# A nanobody against an EthD family reductase

The target is an EthD family reductase from Pseudonocardia, possibly one domain of the full protein. The binding site spans helices and neighbouring strands, offering hydrophobic side chains, charged groups and backbone for hydrogen bonding.

Target sequence: MYLLTATYAHPDDPERFLAHFRDVHSPIVRRFPGLRHLSWSRCETADGTPPPDHLIARVGFADRESALAALASPAGKEAVDDLALFAGAGVRIDLGEEVVEL

Starting nanobody sequence: QVQLVESGGGLVQAGGSLRLSCAASGRTNSVAIMGWFRQAPGKEREIVGAIRLKKGTKYYADSVRGRVTISRDYAQNTVYLQMNSLKPEDTAVYYCAAIFFETSDDLPDPELYAYWGQGTQVTVSS

All structures and outcomes here come from computer predictions, with nothing measured. Numbering is sequential along each chain, not an antibody scheme, and residues numbered 64 to 95 below always belong to the target. Each variant is made from, and compared with, the best design so far, called the baseline.

The starting binder meets the target mainly through its CDR3 loop, with CDR1 resting on target Ala84.

## CDR3 between helix and strand

The first variant combines Phe101Trp and Ala114Trp in CDR3. Phe101 lies against Val91 and Ile93 on a target strand, and Ala114 against helical Val80. The binder bearing these substitutions is predicted to stick far less well than the baseline. It has no reliable placement, perhaps because the large indole rings do not fit.

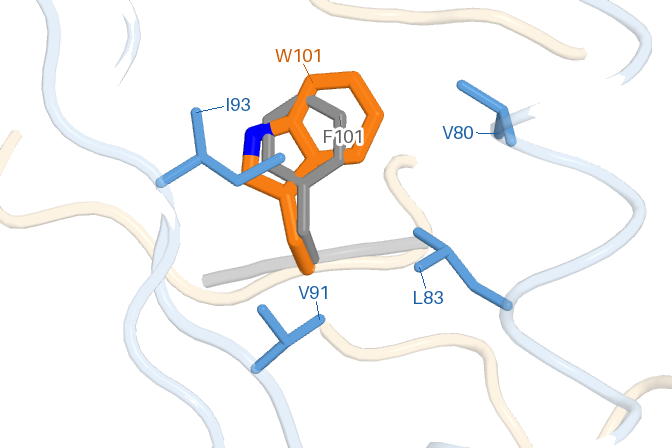
Phe101Trp near target Val80, Leu83, Val91 and Ile93, with the old side chain gray, the new one orange and target residues blue. In every panel, a dashed line is a polar contact in that particular model; a bond that most other predictions lack is treated as absent in the text.

Phe101Leu alters the same strand contact, while Ser104Asn replaces a serine that grazes target Asp94. This variant is modelled as a much worse binder, again without a dependable pose. Leucine is hydrophobic but may lack the reach and flat face of a ring.

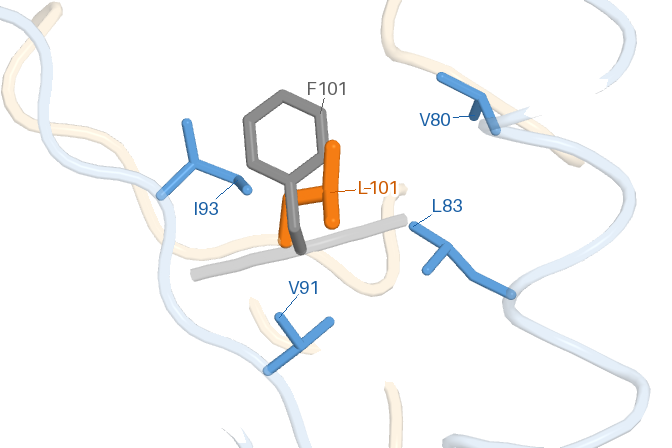
Phe101Leu beside target Val80, Leu83, Val91 and Ile93.

Ser30Val, Phe100Tyr and Phe101Val change residues resting on target Ala84, Val80 and the strand, respectively. As far as predicted binding goes, the combination is strongly detrimental. Its position on the target is uncertain. Changing Phe101 is the common thread so far, though never in isolation.

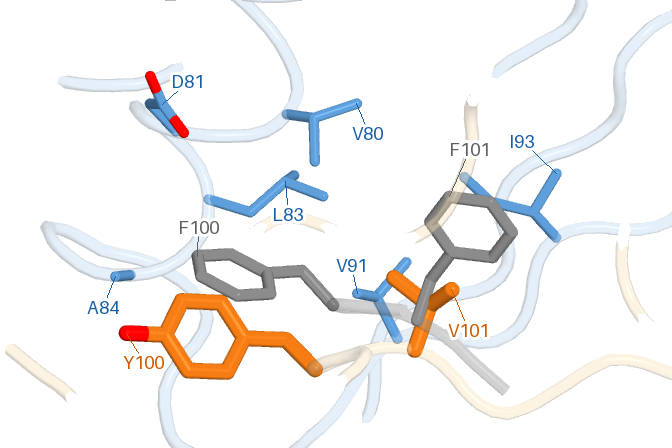
Phe101Val and Phe100Tyr with target Val80, Asp81, Leu83, Ala84, Val91 and Ile93.

Next come Phe100Leu, at the contact with target Val80, and Asp109Glu, at a salt bridge with target Arg64. Predicted affinity goes up, and this becomes the baseline. Both interactions survive while others shift: binder Phe101 trades Val91 for Val80, Glu111 meets Leu68, Tyr115 meets Lys77, and Arg27 and Ser30 lose their hold on Ala84. A smaller hydrophobe and a longer acid may together let CDR3 settle differently.

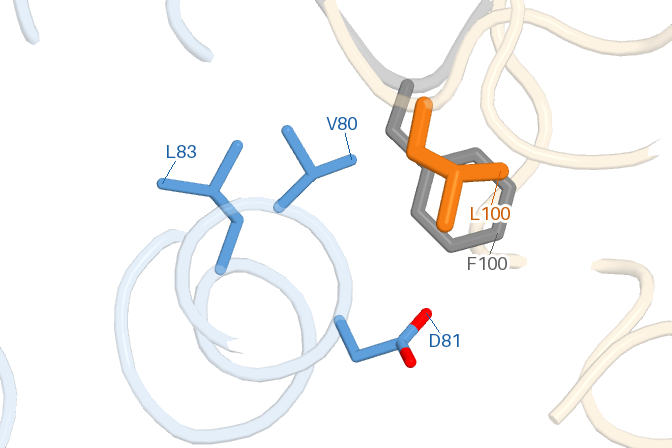
Phe100Leu near target Val80, Asp81 and Leu83.

## The helical face and its surroundings

Lys54Arg changes a CDR2 residue with no lasting target contact. It comes with Tyr115Phe, where the tyrosine leans on target Lys77 and Asp81 and hydrogen-bonds to the latter. The pair yields a far looser binder in the prediction. Phe115 still touches Asp81 but loses the hydrogen bond and Lys77, while Phe101 regains Val91. Since Arg54 also stays clear of the target, the missing hydroxyl is the likelier cause.

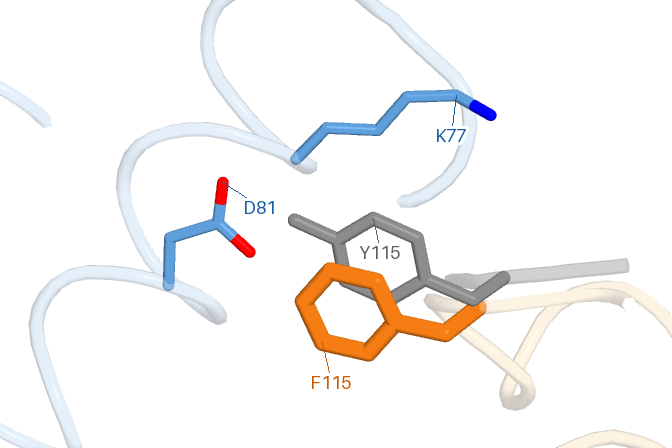
Tyr115Phe beside target Lys77 and Asp81.

Leu100Met, Glu111Leu and Leu112Ile alter residues that respectively contact target Val80, contact Leu68, and brush Leu68 and Leu71. Afterward, computed affinity is reduced. The new side chains keep those partners, but binder Tyr115 no longer packs against Asp81. Making position 111 hydrophobic brings no evident reward here, even beside a leucine.

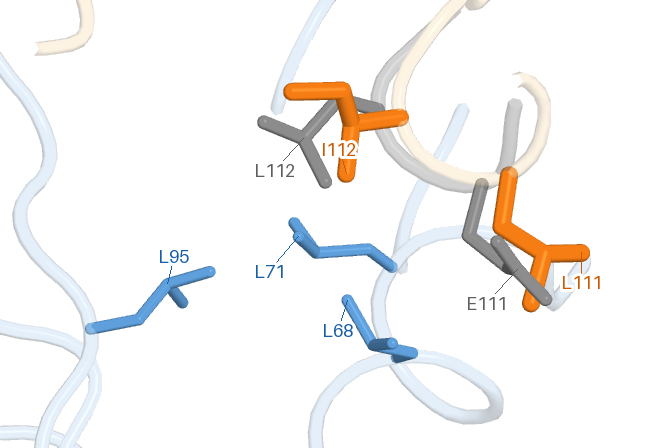
Glu111Leu and Leu112Ile near target Leu68, Leu71 and Leu95.

Leu100Phe restores the original ring at target Val80, and Phe101Lys replaces the ring against Val80 and Ile93. This binder is expected to hold the target much more weakly than the baseline, and it cannot be placed with confidence. The starting design accommodates Phe100, so suspicion falls on the lysine, whose charge would be costly to bury among hydrophobic groups.

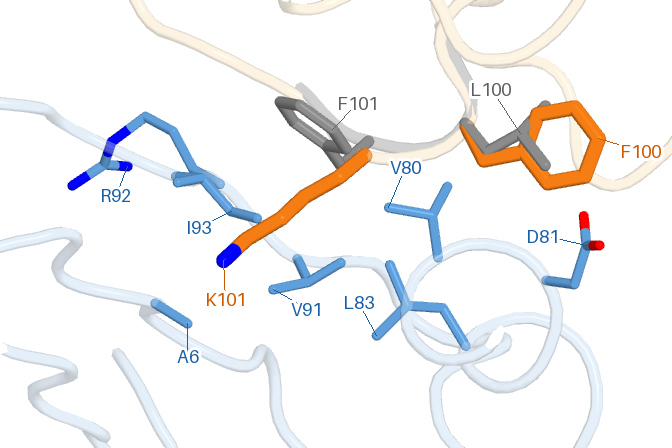
Phe101Lys and Leu100Phe laid onto the earlier design's pose, near target Val80, Asp81, Leu83, Val91, Arg92 and Ile93.

Leu100Val and Tyr115Ile change the residues seated on target Val80 and on Lys77 and Asp81. The variant is a far worse binder by prediction. Val100 only skims Val80, and Ile115 makes no sustained contact. Both branched side chains are probably too short, and isoleucine has no hydroxyl to offer Asp81.

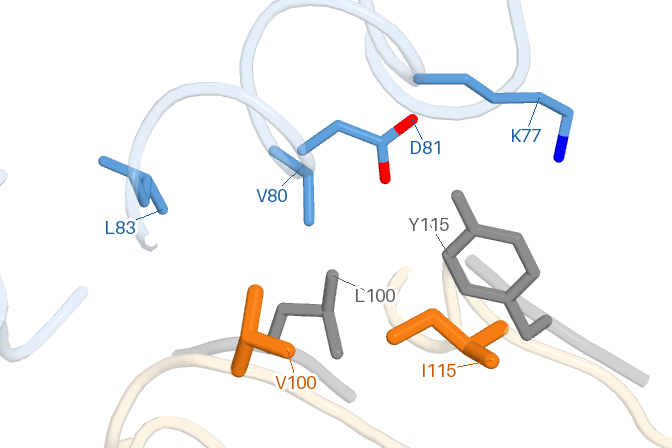
Leu100Val and Tyr115Ile with target Lys77, Val80, Asp81 and Leu83.

Ser30Phe enlarges a CDR1 residue now just touching target Ala84, while Phe101His changes the ring on Val80 and Ile93. For modelled binding, the pair is highly detrimental, and no trustworthy pose emerges. Histidine may be too small and polar for this patch, although added bulk at position 30 could also interfere.

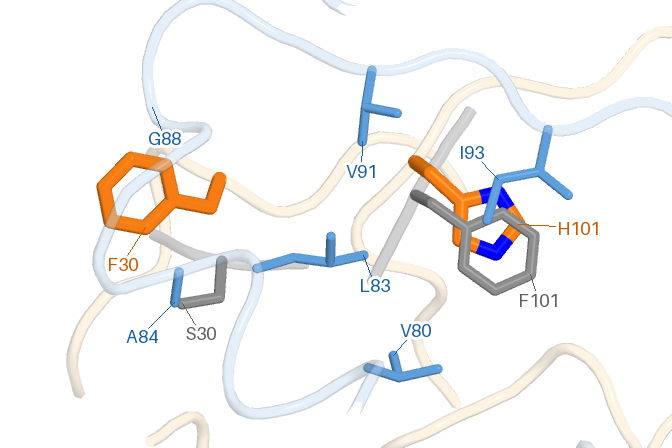
Phe101His and Ser30Phe near target Val80, Leu83, Ala84, Val91 and Ile93.

Ser104Lys replaces a serine that, in this baseline, hydrogen-bonds to target Asp94. Its companion, Ala114Tyr, replaces an alanine lightly touching Lys77 and Val80. Predicted affinity goes down sharply. Lys104 hardly meets Asp94, despite the opposite charge. Tyr114 packs against Lys77 and Val80, and Ser30 returns to Ala84, but Glu111 loses Leu68 and Tyr115 loses Lys77. The added ring seems to gain contacts at its neighbours' expense.

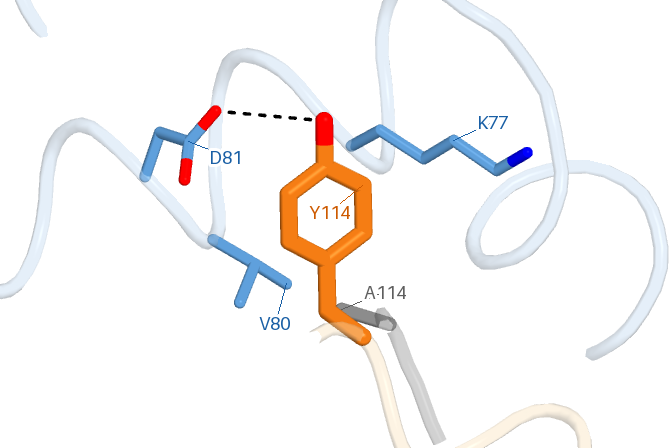
Ala114Tyr beside target Lys77, Val80 and Asp81.

## The strand edge and the Arg64 flank

Ala32Tyr in CDR1 and Asp106His in CDR3 both replace residues without persistent target contacts. Together they yield a tighter predicted binder, which becomes the baseline. Tyr32 hydrogen-bonds to the backbone of target Val91, while His106 still has no steady partner. The tyrosine's reach is a plausible explanation, though its effect is not isolated.

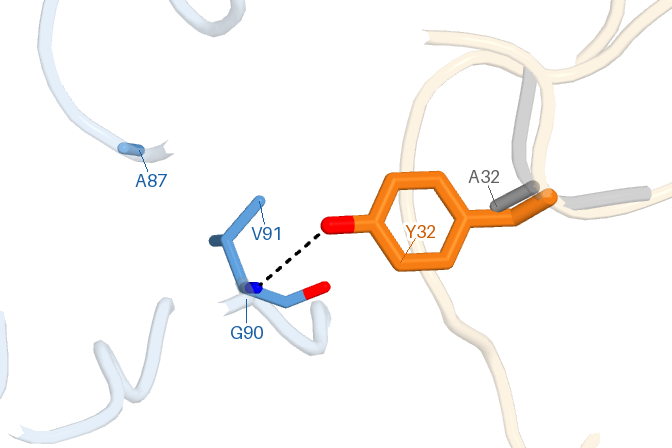
Ala32Tyr near target Ala87, Gly90 and Val91.

Glu102Gln and Glu109Asn each remove a negative charge. Glu102 pairs its backbone with those of target Val91 and Ile93 and rests on Arg92, while Glu109 forms the salt bridge with Arg64. Expected affinity after these substitutions is reduced. Gln102 keeps its contacts, but Asn109 merely grazes Arg64 and Leu68, which points to the lost salt bridge.

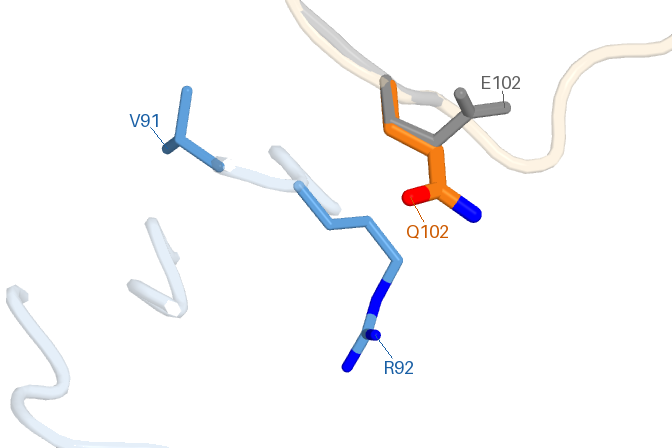
Glu102Gln beside target Val91 and Arg92.

Lys58Thr changes a CDR2 residue without a regular target partner, Glu102Asp shortens the acid on the strand, and Ala114Ser alters the light contact with Lys77 and Val80. This binder is predicted to stick about as well as the baseline, which stays in place. The contacts are essentially unchanged. Position 102 probably tolerates the swap because its hydrogen bonds use the backbone.

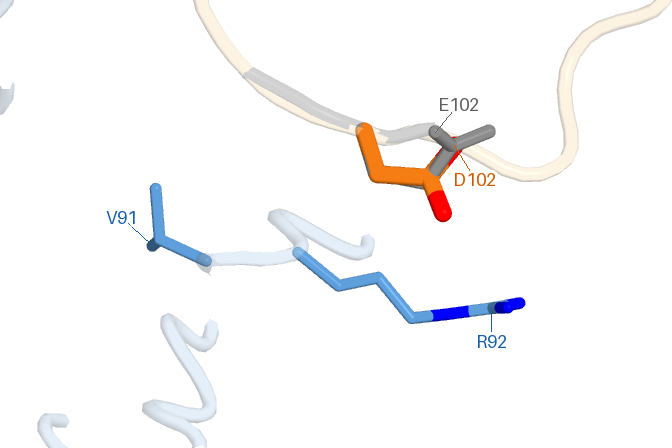
Glu102Asp beside target Val91 and Arg92.

Ala114Ser now comes with Arg52Gly in CDR2 and Pro108Glu in CDR3, where neither old residue holds a target contact. This variant is computed to be a better binder, and all three substitutions carry forward. Gly52 stays out of contact, Glu108 brushes Arg64, and Ser114 still touches only lightly. Elsewhere, binder Thr103 gains a hydrogen bond to the Ile93 backbone, and His106 hydrogen-bonds to Arg64 and packs against Leu95. Removing a rigid proline or a bulky arginine may let CDR3 adjust.

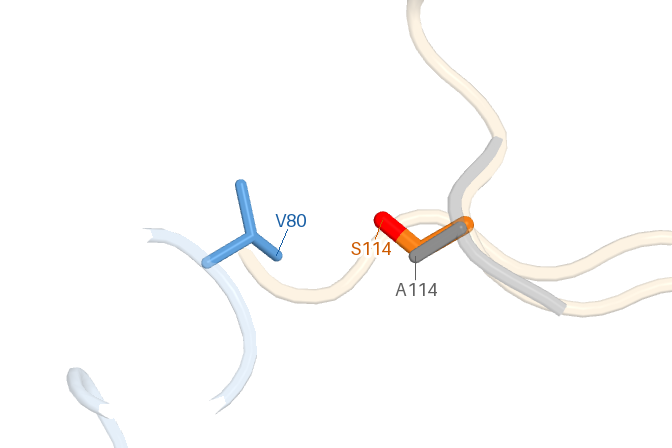
Ala114Ser near target Val80.

Glu108Gln neutralizes the residue skimming target Arg64, and Leu112Met replaces the leucine on Leu71. As far as modelled binding goes, the pair is about neutral and is not kept. Gln108 loses contact and His106 loses its hydrogen bond to Arg64, while Met112 packs against Leu68 and Leu95 instead of Leu71. The new packing may offset the polar losses.

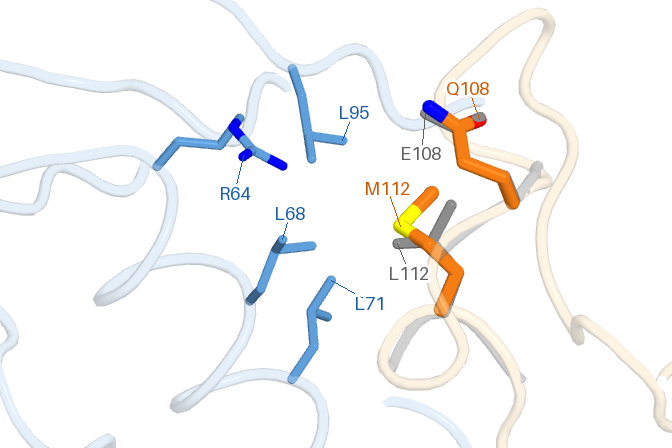
Leu112Met and Glu108Gln with target Arg64, Leu68, Leu71 and Leu95.

## The central patch and its neighbours

Tyr32Asn, Phe101Val and Ser114Lys alter, respectively, the hydrogen bond to target Val91, the ring on Val80 and Ile93, and the faint contact with Lys77 and Val80. Predicted affinity falls steeply, and the pose becomes unreliable. Each could contribute: asparagine and valine lose reach, and lysine may bring a like charge near Lys77.

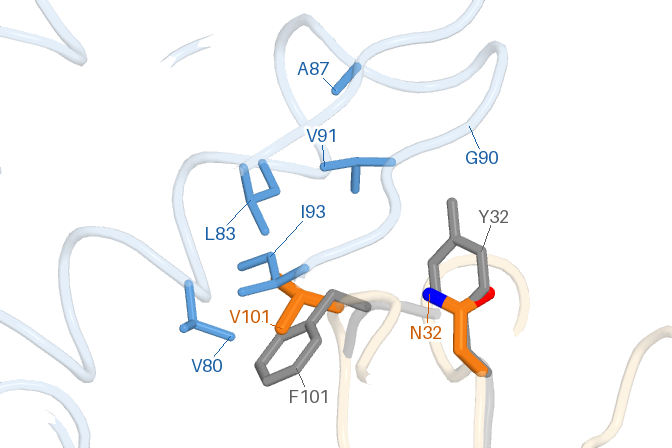
Phe101Val and Tyr32Asn laid onto the earlier design's pose, near target Val80, Leu83, Ala87, Gly90, Val91 and Ile93.

Phe101Tyr, Glu102Gln and Thr103Lys change consecutive residues: the ring on target Val80 and Ile93, the residue paired with the strand, and the threonine bonded to the Ile93 backbone. Applied together, they yield a looser binder in the model. All keep their contacts, with Tyr101 adding Leu83 and Lys103 packing against Ile93 and Leu95, but Tyr32 loses its bond to Val91. That loss may outweigh the extra packing, as might the missing charge beside Arg92.

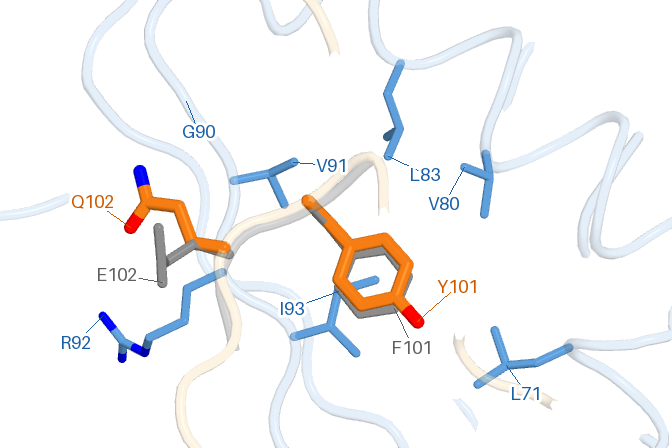
Phe101Tyr and Glu102Gln among target Leu71, Val80, Leu83, Gly90, Val91, Arg92 and Ile93.

Leu100Val changes the contact with target Val80, while Ser104Asp and Glu108Arg replace residues now only brushing Asp94 and Arg64. Predicted affinity is greatly reduced. Val100 scarcely reaches Val80 and Leu83, and neither new charge finds a steady partner. Binder Asp105 comes close to the like-charged Asp94, Tyr32 loses its hydrogen bond, Phe101 leaves Val80, and Tyr115 stops packing against Asp81. Poorer filling and charge repulsion probably combine.

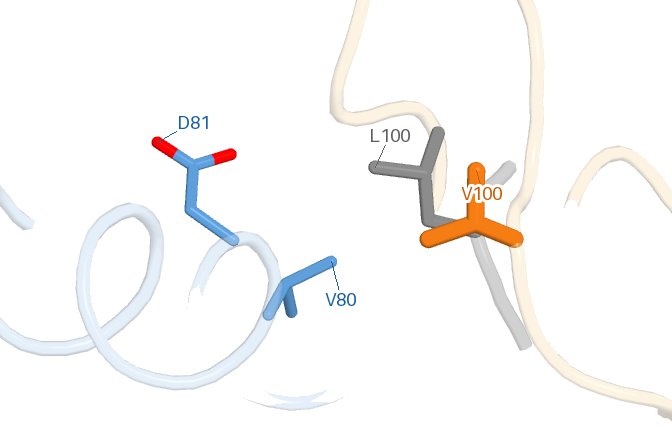
Leu100Val near target Val80 and Asp81.

## The interface as a whole

The best design carries Ala32Tyr, Arg52Gly, Phe100Leu, Asp106His, Pro108Glu, Asp109Glu and Ala114Ser. It is predicted to bind far better than the starting nanobody, with a confidently modelled interface.

Final sequence: QVQLVESGGGLVQAGGSLRLSCAASGRTNSVYIMGWFRQAPGKEREIVGAIGLKKGTKYYADSVRGRVTISRDYAQNTVYLQMNSLKPEDTAVYYCAAILFETSDHLEEPELYSYWGQGTQVTVSS

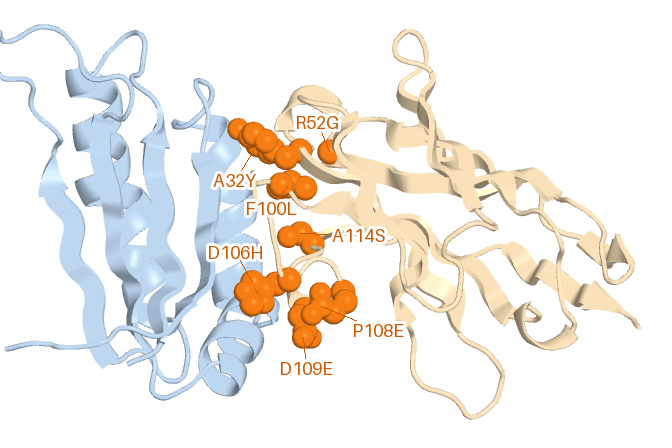
The whole final complex, with the target pale blue, the binder pale orange and side chains that differ from the start as orange spheres.

The predictions favor a hydrophobic centre, with binder Leu100 on target Val80 and Phe101 between Val80 and Ile93. Every variant replacing Phe101 fares worse, and only the one with tyrosine keeps a credible pose, although all carry other substitutions too. Along the strand, they favor backbone pairing through position 102, where either acid serves, supported by hydrogen bonds from Tyr32 and Thr103.

On the helices, they favor Tyr115 with its hydroxyl at target Asp81, an acid at position 109 and His106 facing Arg64, Glu111 against Leu68 and Ala72, and leucine or methionine at 112. They argue against valine at 100, anything much larger than serine at 114, and like charges near target Arg64 or Asp94.